# Tuning a nanobody against the JUNGBRUNNEN 1 NAC domain

The target is the NAC domain of the Arabidopsis thaliana transcription factor JUNGBRUNNEN 1.

Target sequence: PLPGFRFHPTDEELLGYYLRRKVENKTIKLELIKQIDIYKYDPWDLPRVSSVGEKEWYFFCMRGRKYRNSVRPNRVTGSGFWKATGIDKPVYSNLDCVGLKKSLVYYLGSAGKGTKTDWMMHEFRLPSTTKTDSPAQQAEVWTLCRIFKR

Starting nanobody, numbered sequentially: QVQLQESGGGLVQAGGSLRLSCTTSGFTFSRSIMSWFRQAPGEEREFVGEITVNRGSTRYADSVKGRFTISRDNAKNTFYLQMNSLKTEDTAVYYCARLPPGLSRRNGAEFYEPWGQGTQVTVSS

In silico complex, binder last:
């Protein structure tokens, strides 16, 4: 980790700059946001994996569904699961929708018996505004996840 | 393709002035924090100063305060370093660089991307 480093992008910057560059394969030399499989980690282990952050941690995740029959939002980790608190909400920059934001809360334990924790996630994804989306782009749905504790 | 190109370097006598330019393309210049660095032979790149996005606030290394001024022209995707009262210690290759969005102000060169090719400034006594 880089000492003395402060990284506090806005929602608009996360979507319009960082996630968009990731999707467009325009890598940034300084790897500020690592790519991981976020569901291989319990939330309290994520700070140690991140390159940056003090109270908020950021990751790219590939969320594309390659299985036709895989329908559930399978956000289960070793100790529990993430549960959405609502539907996707648009994020705007100068009246243009730059993407979508989903809020989630982590629960310890099994679905139906989980205990709510203070761990939160914002899951960002780009809008489906390209009228000519290629099949390859739709098969590889990138998200950017912001993890934090209340 | 992101590009930064410095210009305006040269040979000048101590006490003189030079104005450097950094012309940019391939990114949203108006929303970028931009900085000047310099590197003397055998030394690491040293922060010179920065200019922010909103009000165009500037800050400078102590060694150049009062002598150097940074300004920007968003319409031309260019920012400038006006160097006055030059000293032989100001001799260096000067680089412009961008701070990626969302980062706090940092003096360390490792946080900046991309960089220009540099322009030589030589101050003779």
């Amino acid at each position: 980790p880089l000492p003395g480093f402060r990284f506090h992008p806005t929602d608009e910057e996360l979507l319009g700059y960082y996630l968009r560059r990731k999707v467009e394969n325009k890598t940034i030399k300084l790897e500020l946001i690592k790519q991981i499989d976020i569901y291989k980690y319990d939330p309290w282990d994520l700070p140690r994996v991140s390159s940056v952050g003090e109270k908020e941690w950021y990751f790219f995740c590939m969320r594309g569904r390659k299985y036709r029959n895989s329908v559930r939002p399978n956000r289960v980790t070793g100790s529990g699961f993430w549960k959405a608190t609502g539907i996707d909400k648009p994020v705007y920059s100068n009246l243009d929708c730059v993407g979508l934001k989903k809020s989630l809360v982590y629960y310890l334990g099994s679905a139906g018996k989980g205990t709510k924790t203070d761990w939160m996630m914002h899951e960002f994804r780009l809008p489906s505004t390209t009228k000519t989306d290629s099949p390859a782009q739709q098969a590889e749905v990138w998200t950017l996840c912001r993890i934090f504790k209340r | 393709q992101v590009q930064l190109q410095e210009s305006g370097g040269g040979l000048v006598q101590a006490g003189g002035s030079l104005r450097l330019s950094c012309t940019t393309s391939g990114f949203t210049f108006s929303r970028s924090i931009m900085s000047w660095f310099r590197q003397a032979p055998g030394e690491e790149r040293e922060f010179v100063g920065e200019i922010t996005v909103n009000r165009g606030s500037t800050r400078y290394a102590d060694s150049v305060k009062g002598r150097f001024t940074i300004s920007r022209d968003n319409a031309k995707n260019t920012f400038y370093l006006q160097m006055n009262s030059l000293k032989t210690e100001d001799t260096a290759v000067y680089y412009c660089a961008r701070l990626p969005p969302g980062l706090s102000r940092r003096n360390g060169a490792e946080f900046y991307e991309p960089w220009g090719q540099g322009t030589q400034v030589t101050v003779s006594s």

Every structure here is modeled, and every binding outcome is a prediction rather than a measurement.

## CDR3 and the target's N-terminal loop

With L99Q/S104T/F111D, the predicted association with the target deteriorates. In the starting binder, Leu99 has no stable contact, Ser104 pairs its backbone with target Arg6, and Phe111 rests against target Leu2, Phe5 and Leu30. The candidate cannot be placed reliably. Aspartate would suit that greasy patch poorly, though any of the three swaps could contribute.

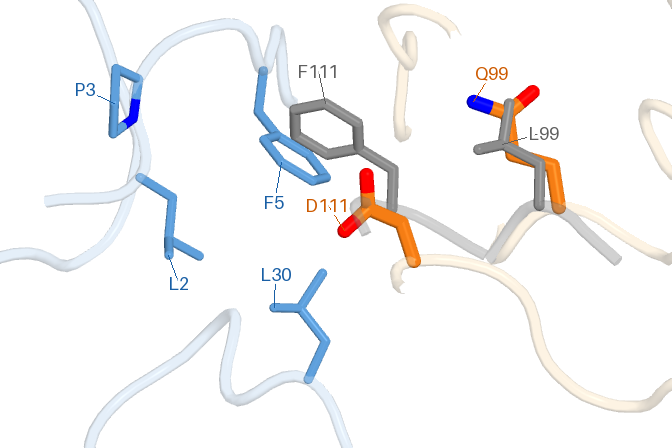
F111D and L99Q near target Leu2, Phe5 and Leu30, with old side chains gray, new ones orange and target residues blue. These views use one predicted model apiece and draw its polar contacts as dashes; the text follows the consensus of the predictions, so the two can differ.

With L103V/Y112D/E113D, again made from the start, the modeled hold loosens. Binder Leu103 originally lies against target Phe5, Phe7 and Leu32, while binder Tyr112 has no steady partner and Glu113 grazes target Tyr17 and Ile28. No dependable pose emerges, so the cause stays open.

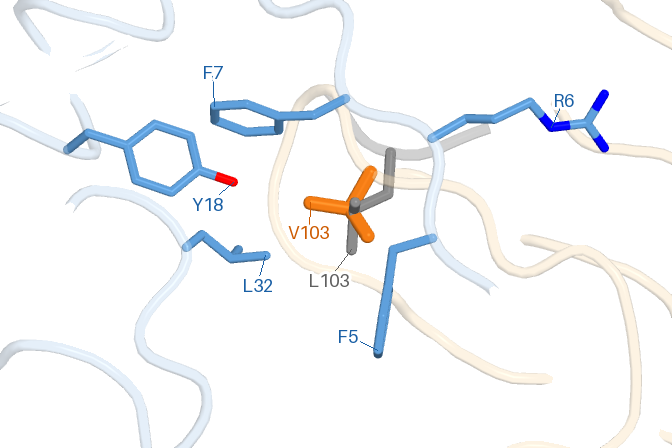
L103V beside target Phe5, Phe7 and Leu32.

For L103M/S104Y/E113F, the computed call on binding is unfavorable. The candidate trades a branched leucine for flexible methionine and two polar side chains for aromatic rings. Crowding is conceivable, but the pose is too uncertain to show it.

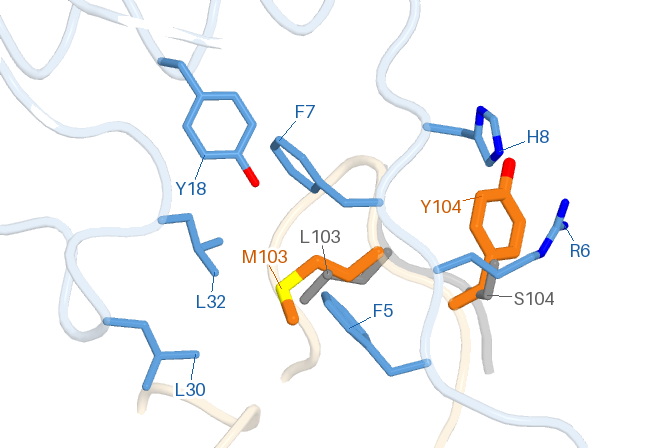
L103M and S104Y with target Phe5, Arg6, Phe7 and His8.

L103V alone is predicted to leave affinity about intact. The shorter valine keeps target Phe5 and Phe7 but lets go of Leu32, which binder Pro100 picks up. Binder Arg31 also gains a salt bridge to target Glu13, and binder Glu113 a hydrogen bond to the target's Lys29 backbone. These may offset the loss, and the start remains the working design.

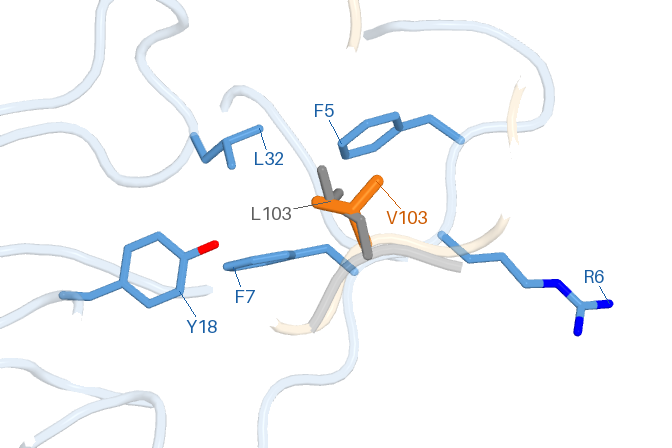
L103V among target Phe5, Phe7, Tyr18 and Leu32.

With S104M in place, the prediction is that the nanobody probably binds worse. Serine bonds to target Arg6 through its backbone, which methionine could also do, yet the candidate finds no convincing pose. Perhaps a long side chain makes that pairing harder to form.

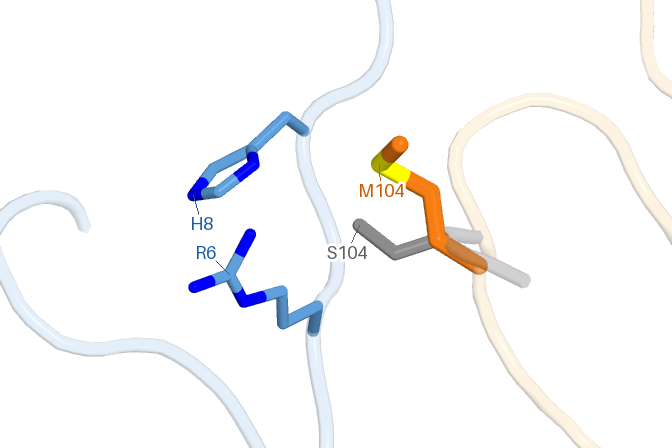
S104M next to target Arg6 and His8.

With S104T/R105G/N107L, the predicted association improves greatly, and this becomes the working design. Binder Thr104 keeps the backbone bond to target Arg6. Where binder Arg105 and Asn107 had no lasting contacts, Gly105 brushes target Gly4 and Phe5, and Leu107 settles against that same phenylalanine. Binder Arg31 gains the salt bridge to target Glu13. Glycine may let the loop turn more easily while leucine covers the aromatic ring, but this candidate cannot divide the credit.

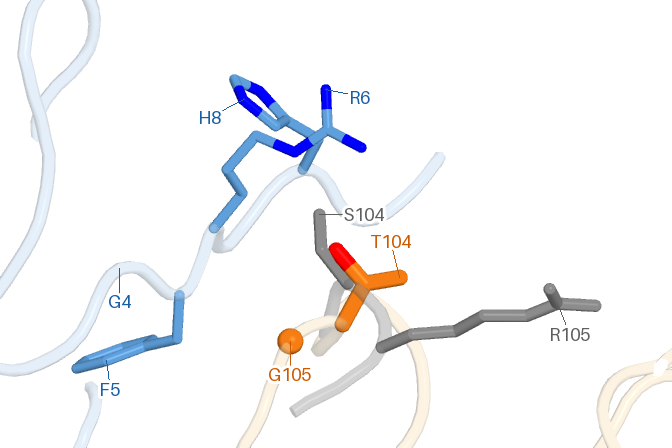
S104T and R105G along target Gly4, Phe5, Arg6 and His8.

With P100L/G102Y/F111E, the modeled hold loosens sharply. In the working design, Pro100 skims target Tyr17 and Tyr18, Gly102 pairs its backbone with target His8, and Phe111 covers target Phe5 and Leu30. The new pose is unreliable. Bulk at a close backbone pairing and charge on a hydrophobic patch are both plausible causes.

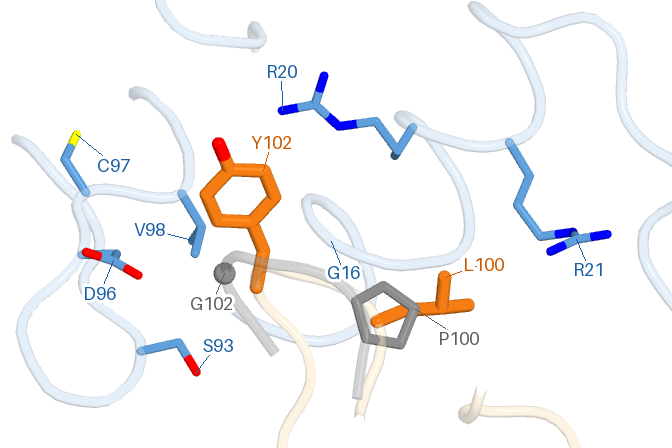
G102Y and P100L, with the old binder laid onto the new pose, near target Gly16, Arg20, Arg21 and Asp96.

For L103W/T104Q/F111D, the computed call is strongly unfavorable. Tryptophan needs much more room than leucine beside target Phe5, Phe7 and Leu32, glutamine lengthens the residue paired with target Arg6, and aspartate removes the ring lying on target Phe5 and Leu30. Without a trustworthy pose, all three remain suspects.

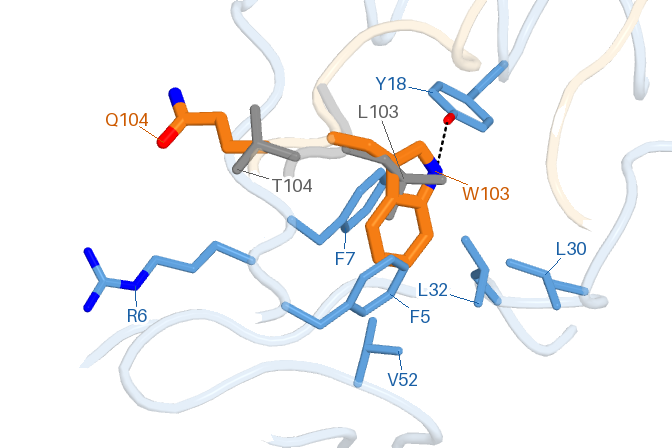
L103W and T104Q with target Phe5, Arg6, Phe7 and Leu32.

## The target's aromatic patch and helical edge

T104S/G105R/E113D is predicted to diminish affinity greatly. Binder Ser104 keeps the bond to target Arg6, and binder Arg105 bonds to the target's Pro3 backbone in place of glycine's light contacts. Binder Asp113 retains glutamate's salt bridge to target Arg21 and its contact with Ile28, adding a hydrogen bond to target Tyr17. However, binder Arg98 loses its own bond to that tyrosine, and binder Phe111 slips off target Phe5. Losing glycine may reshape the loop, and the new hydrogen bonds do not rescue the candidate.

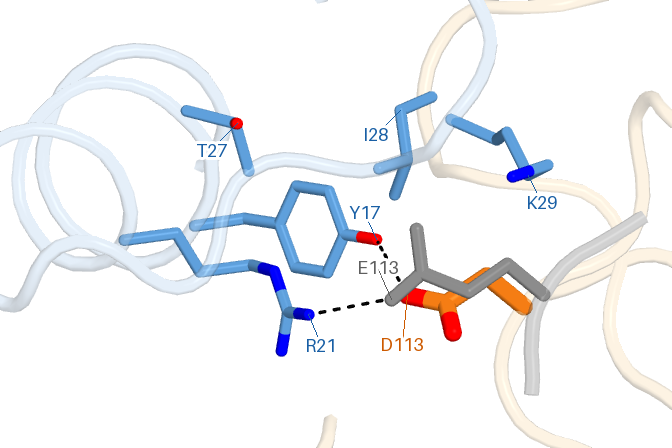
E113D beside target Tyr17, Arg21 and Ile28.

With T52I/N54S/L103V in place, the nanobody is expected to bind slightly better, and all three swaps carry forward. The CDR2 positions 52 and 54 make no steady contact before or after. Binder Val103 keeps target Phe5 and Phe7 while giving up Leu32. Binder Phe111 gains target Leu2, and binder Arg98 leaves target Tyr17. These mixed changes do not clearly explain the small gain.

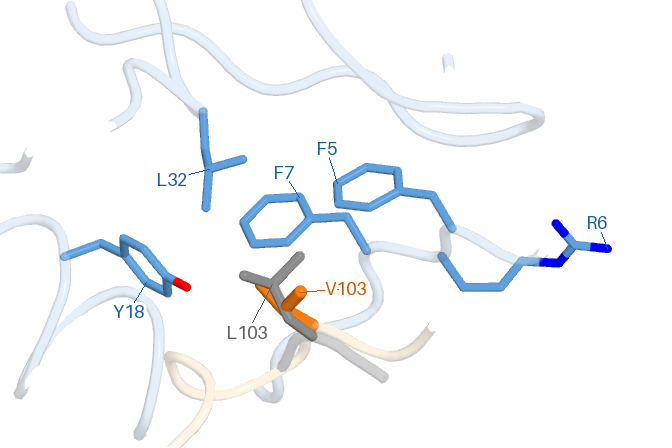
L103V facing target Phe5, Phe7 and Leu32.

With E113D alone, the predicted association holds about level. The shorter acid preserves the salt bridge to target Arg21, bonds to target Tyr17 and meets target Ile28, while binder Pro100 also leans on that tyrosine. The charge may matter more than these extras. The working design keeps glutamate.

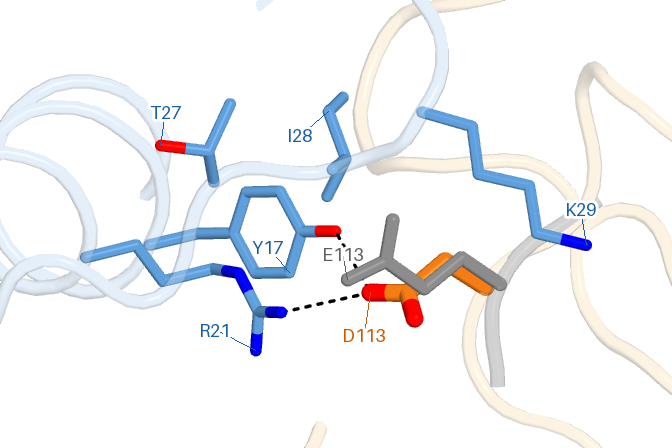
E113D with target Tyr17, Arg21, Ile28 and Lys29.

With P101M/E110Q/F111W, the modeled hold loosens. Binder Met101 keeps proline's contacts with target Glu13 and Tyr17 and its backbone hydrogen bond to Tyr18, but loses the packing against that last ring. Binder Trp111 covers target Phe5 and Leu30 but misses Leu2, and binder Gln110 grazes target Leu30 where glutamate had no partner. The lost packing may outweigh the new contacts of binder Arg98 with target Tyr17 and binder Pro100 with target Leu32.

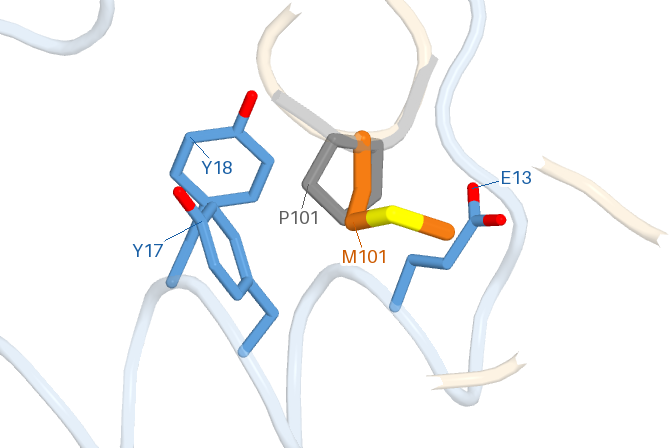
P101M against target Glu13, Tyr17 and Tyr18.

V103I is predicted to leave affinity much the same, so valine stays. Isoleucine reaches target Leu32 as well as Phe5 and Phe7, and binder Pro100 and Glu113 both engage target Tyr17, but binder Pro101 loses its packing against target Tyr18. The site appears to accept several branched aliphatic side chains.

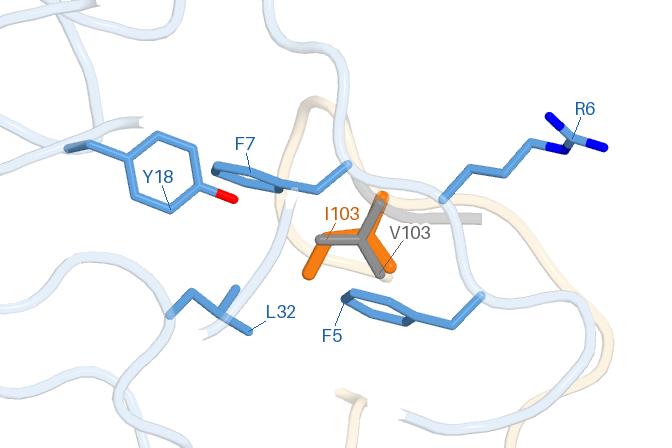
V103I among target Phe5, Phe7, Tyr18 and Leu32.

## CDR3 between target Phe5 and Arg21

With T104S/L107D/E113D in place, the nanobody is expected to bind far worse. The backbone bond to target Arg6 and the salt bridge to target Arg21 survive, and binder Asp113 adds a bond to target Tyr17. But Asp107 abandons leucine's contacts with target Leu2 and Phe5, and binder Phe111 loses both too, although binder Arg106 moves onto them. Binder Arg45 also nears the like-charged target Lys29. Since E113D alone is neutral, putting an acid in place of the hydrophobic Leu107 looks the likeliest cause.

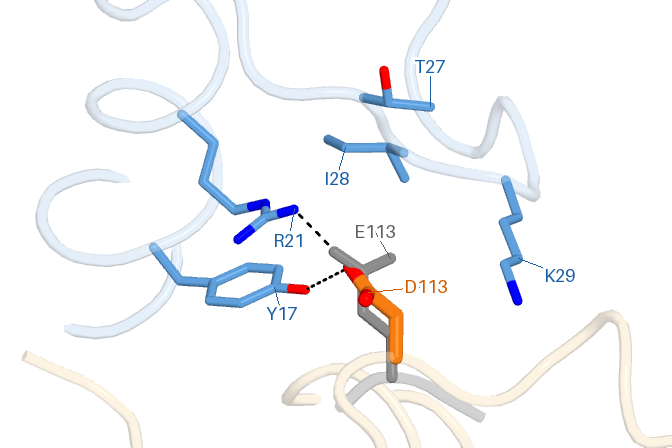
E113D near target Tyr17, Arg21 and Lys29.

With P101V/G102V/E113L, the predicted association deteriorates severely. The swaps replace the proline seated on target Glu13, Tyr17 and Tyr18, add a branch at the backbone pairing with target His8, and remove the charge facing target Arg21. Each could hurt, and no reliable pose is available to separate them.

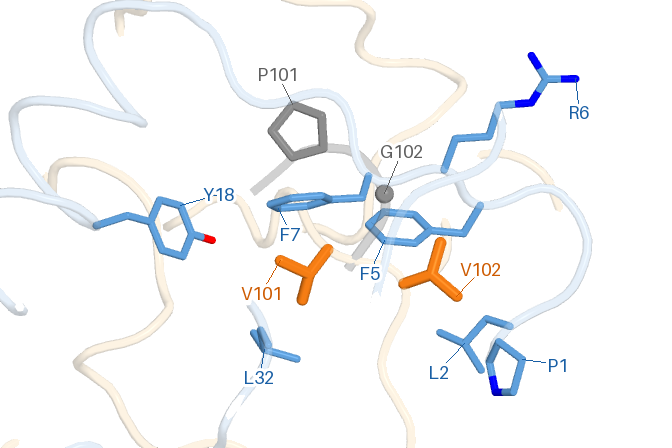
P101V and G102V, with the old binder laid onto the new pose, near target Phe5, Phe7 and Tyr18.

With T104S alone, the modeled hold tightens slightly, and serine enters the working design. Both residues make the same backbone bond to target Arg6, so the contacts do not explain the gain. The result does suggest that the earlier large improvement comes from R105G and N107L, and that G105R and L107D drive the losses in their respective candidates.

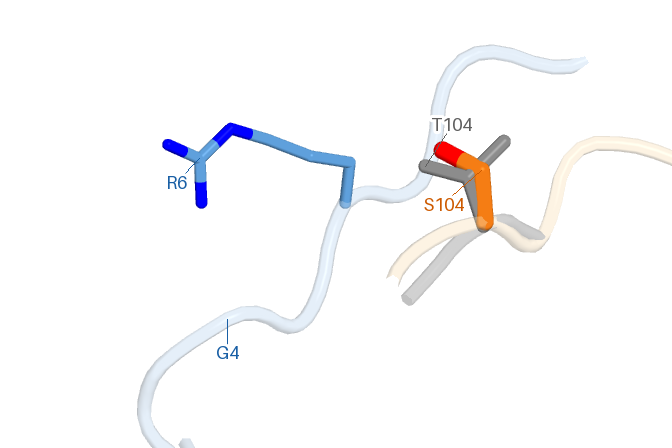
T104S beside target Gly4 and Arg6.

For E113D on this serine background, the computed call is neutral, and glutamate stays. Aspartate keeps the salt bridge to target Arg21 but drops the hydrogen bond to the target's Lys29 backbone, while binder Leu107 gains contact with target Leu2. Again, either acid seems to serve.

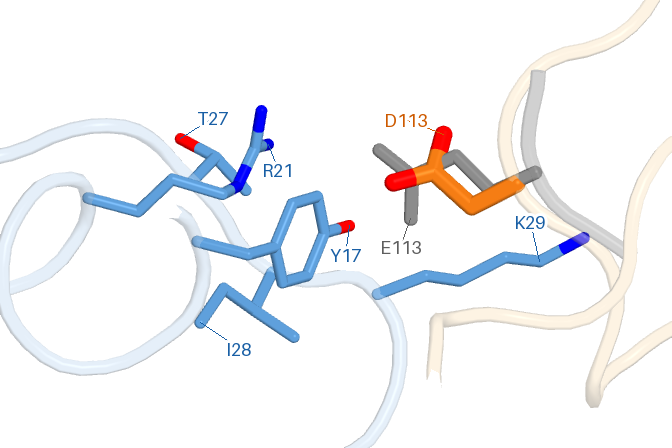
E113D alongside target Arg21, Ile28 and Lys29.

## The whole interface

The best design overall carries T52I/N54S/L103V/R105G/N107L. It is predicted to bind far better than the start, with moderate confidence in the modeled interface.

Final sequence: QVQLQESGGGLVQAGGSLRLSCTTSGFTFSRSIMSWFRQAPGEEREFVGEIIVSRGSTRYADSVKGRFTISRDNAKNTFYLQMNSLKTEDTAVYYCARLPPGVSGRLGAEFYEPWGQGTQVTVSS

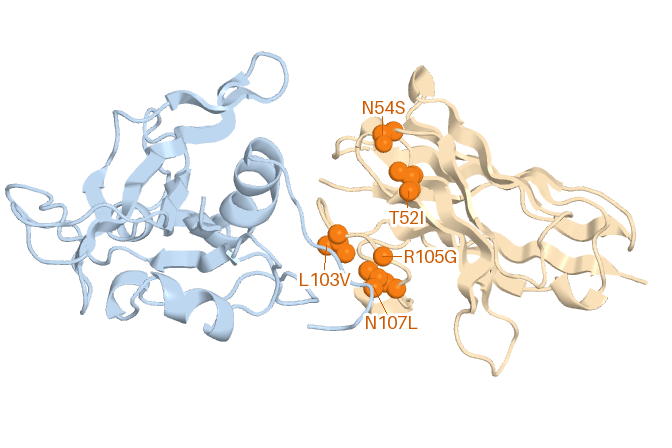
The final complex, with the target pale blue, the binder pale orange and side chains that differ from the start as orange spheres.

The predictions favor a CDR3 that pairs its backbone with the target's N-terminal loop and surrounds target Phe5 with hydrophobic side chains. On the binder, that means valine, leucine or isoleucine at 103, leucine at 107 and phenylalanine at 111. The pairing with target His8 and Arg6 appears to suit small residues, glycine at 102 and serine or threonine at 104, with a flexible glycine following at 105.

Along the target's helical edge, the favored binder seats Pro101 on Glu13, Tyr17 and Tyr18, offers Arg31 to target Glu13, and keeps either acid at 113 for target Arg21. The CDR2 swaps have no demonstrated role of their own.

The predictions argue against acids at binder positions 107 and 111, bulk at 102 and 104, and a return to arginine at 105, though most of those warnings rest on combined swaps. Extra hydrogen bonds are a poor guide here, and keeping the hydrophobic cover over target Phe5 appears to matter more.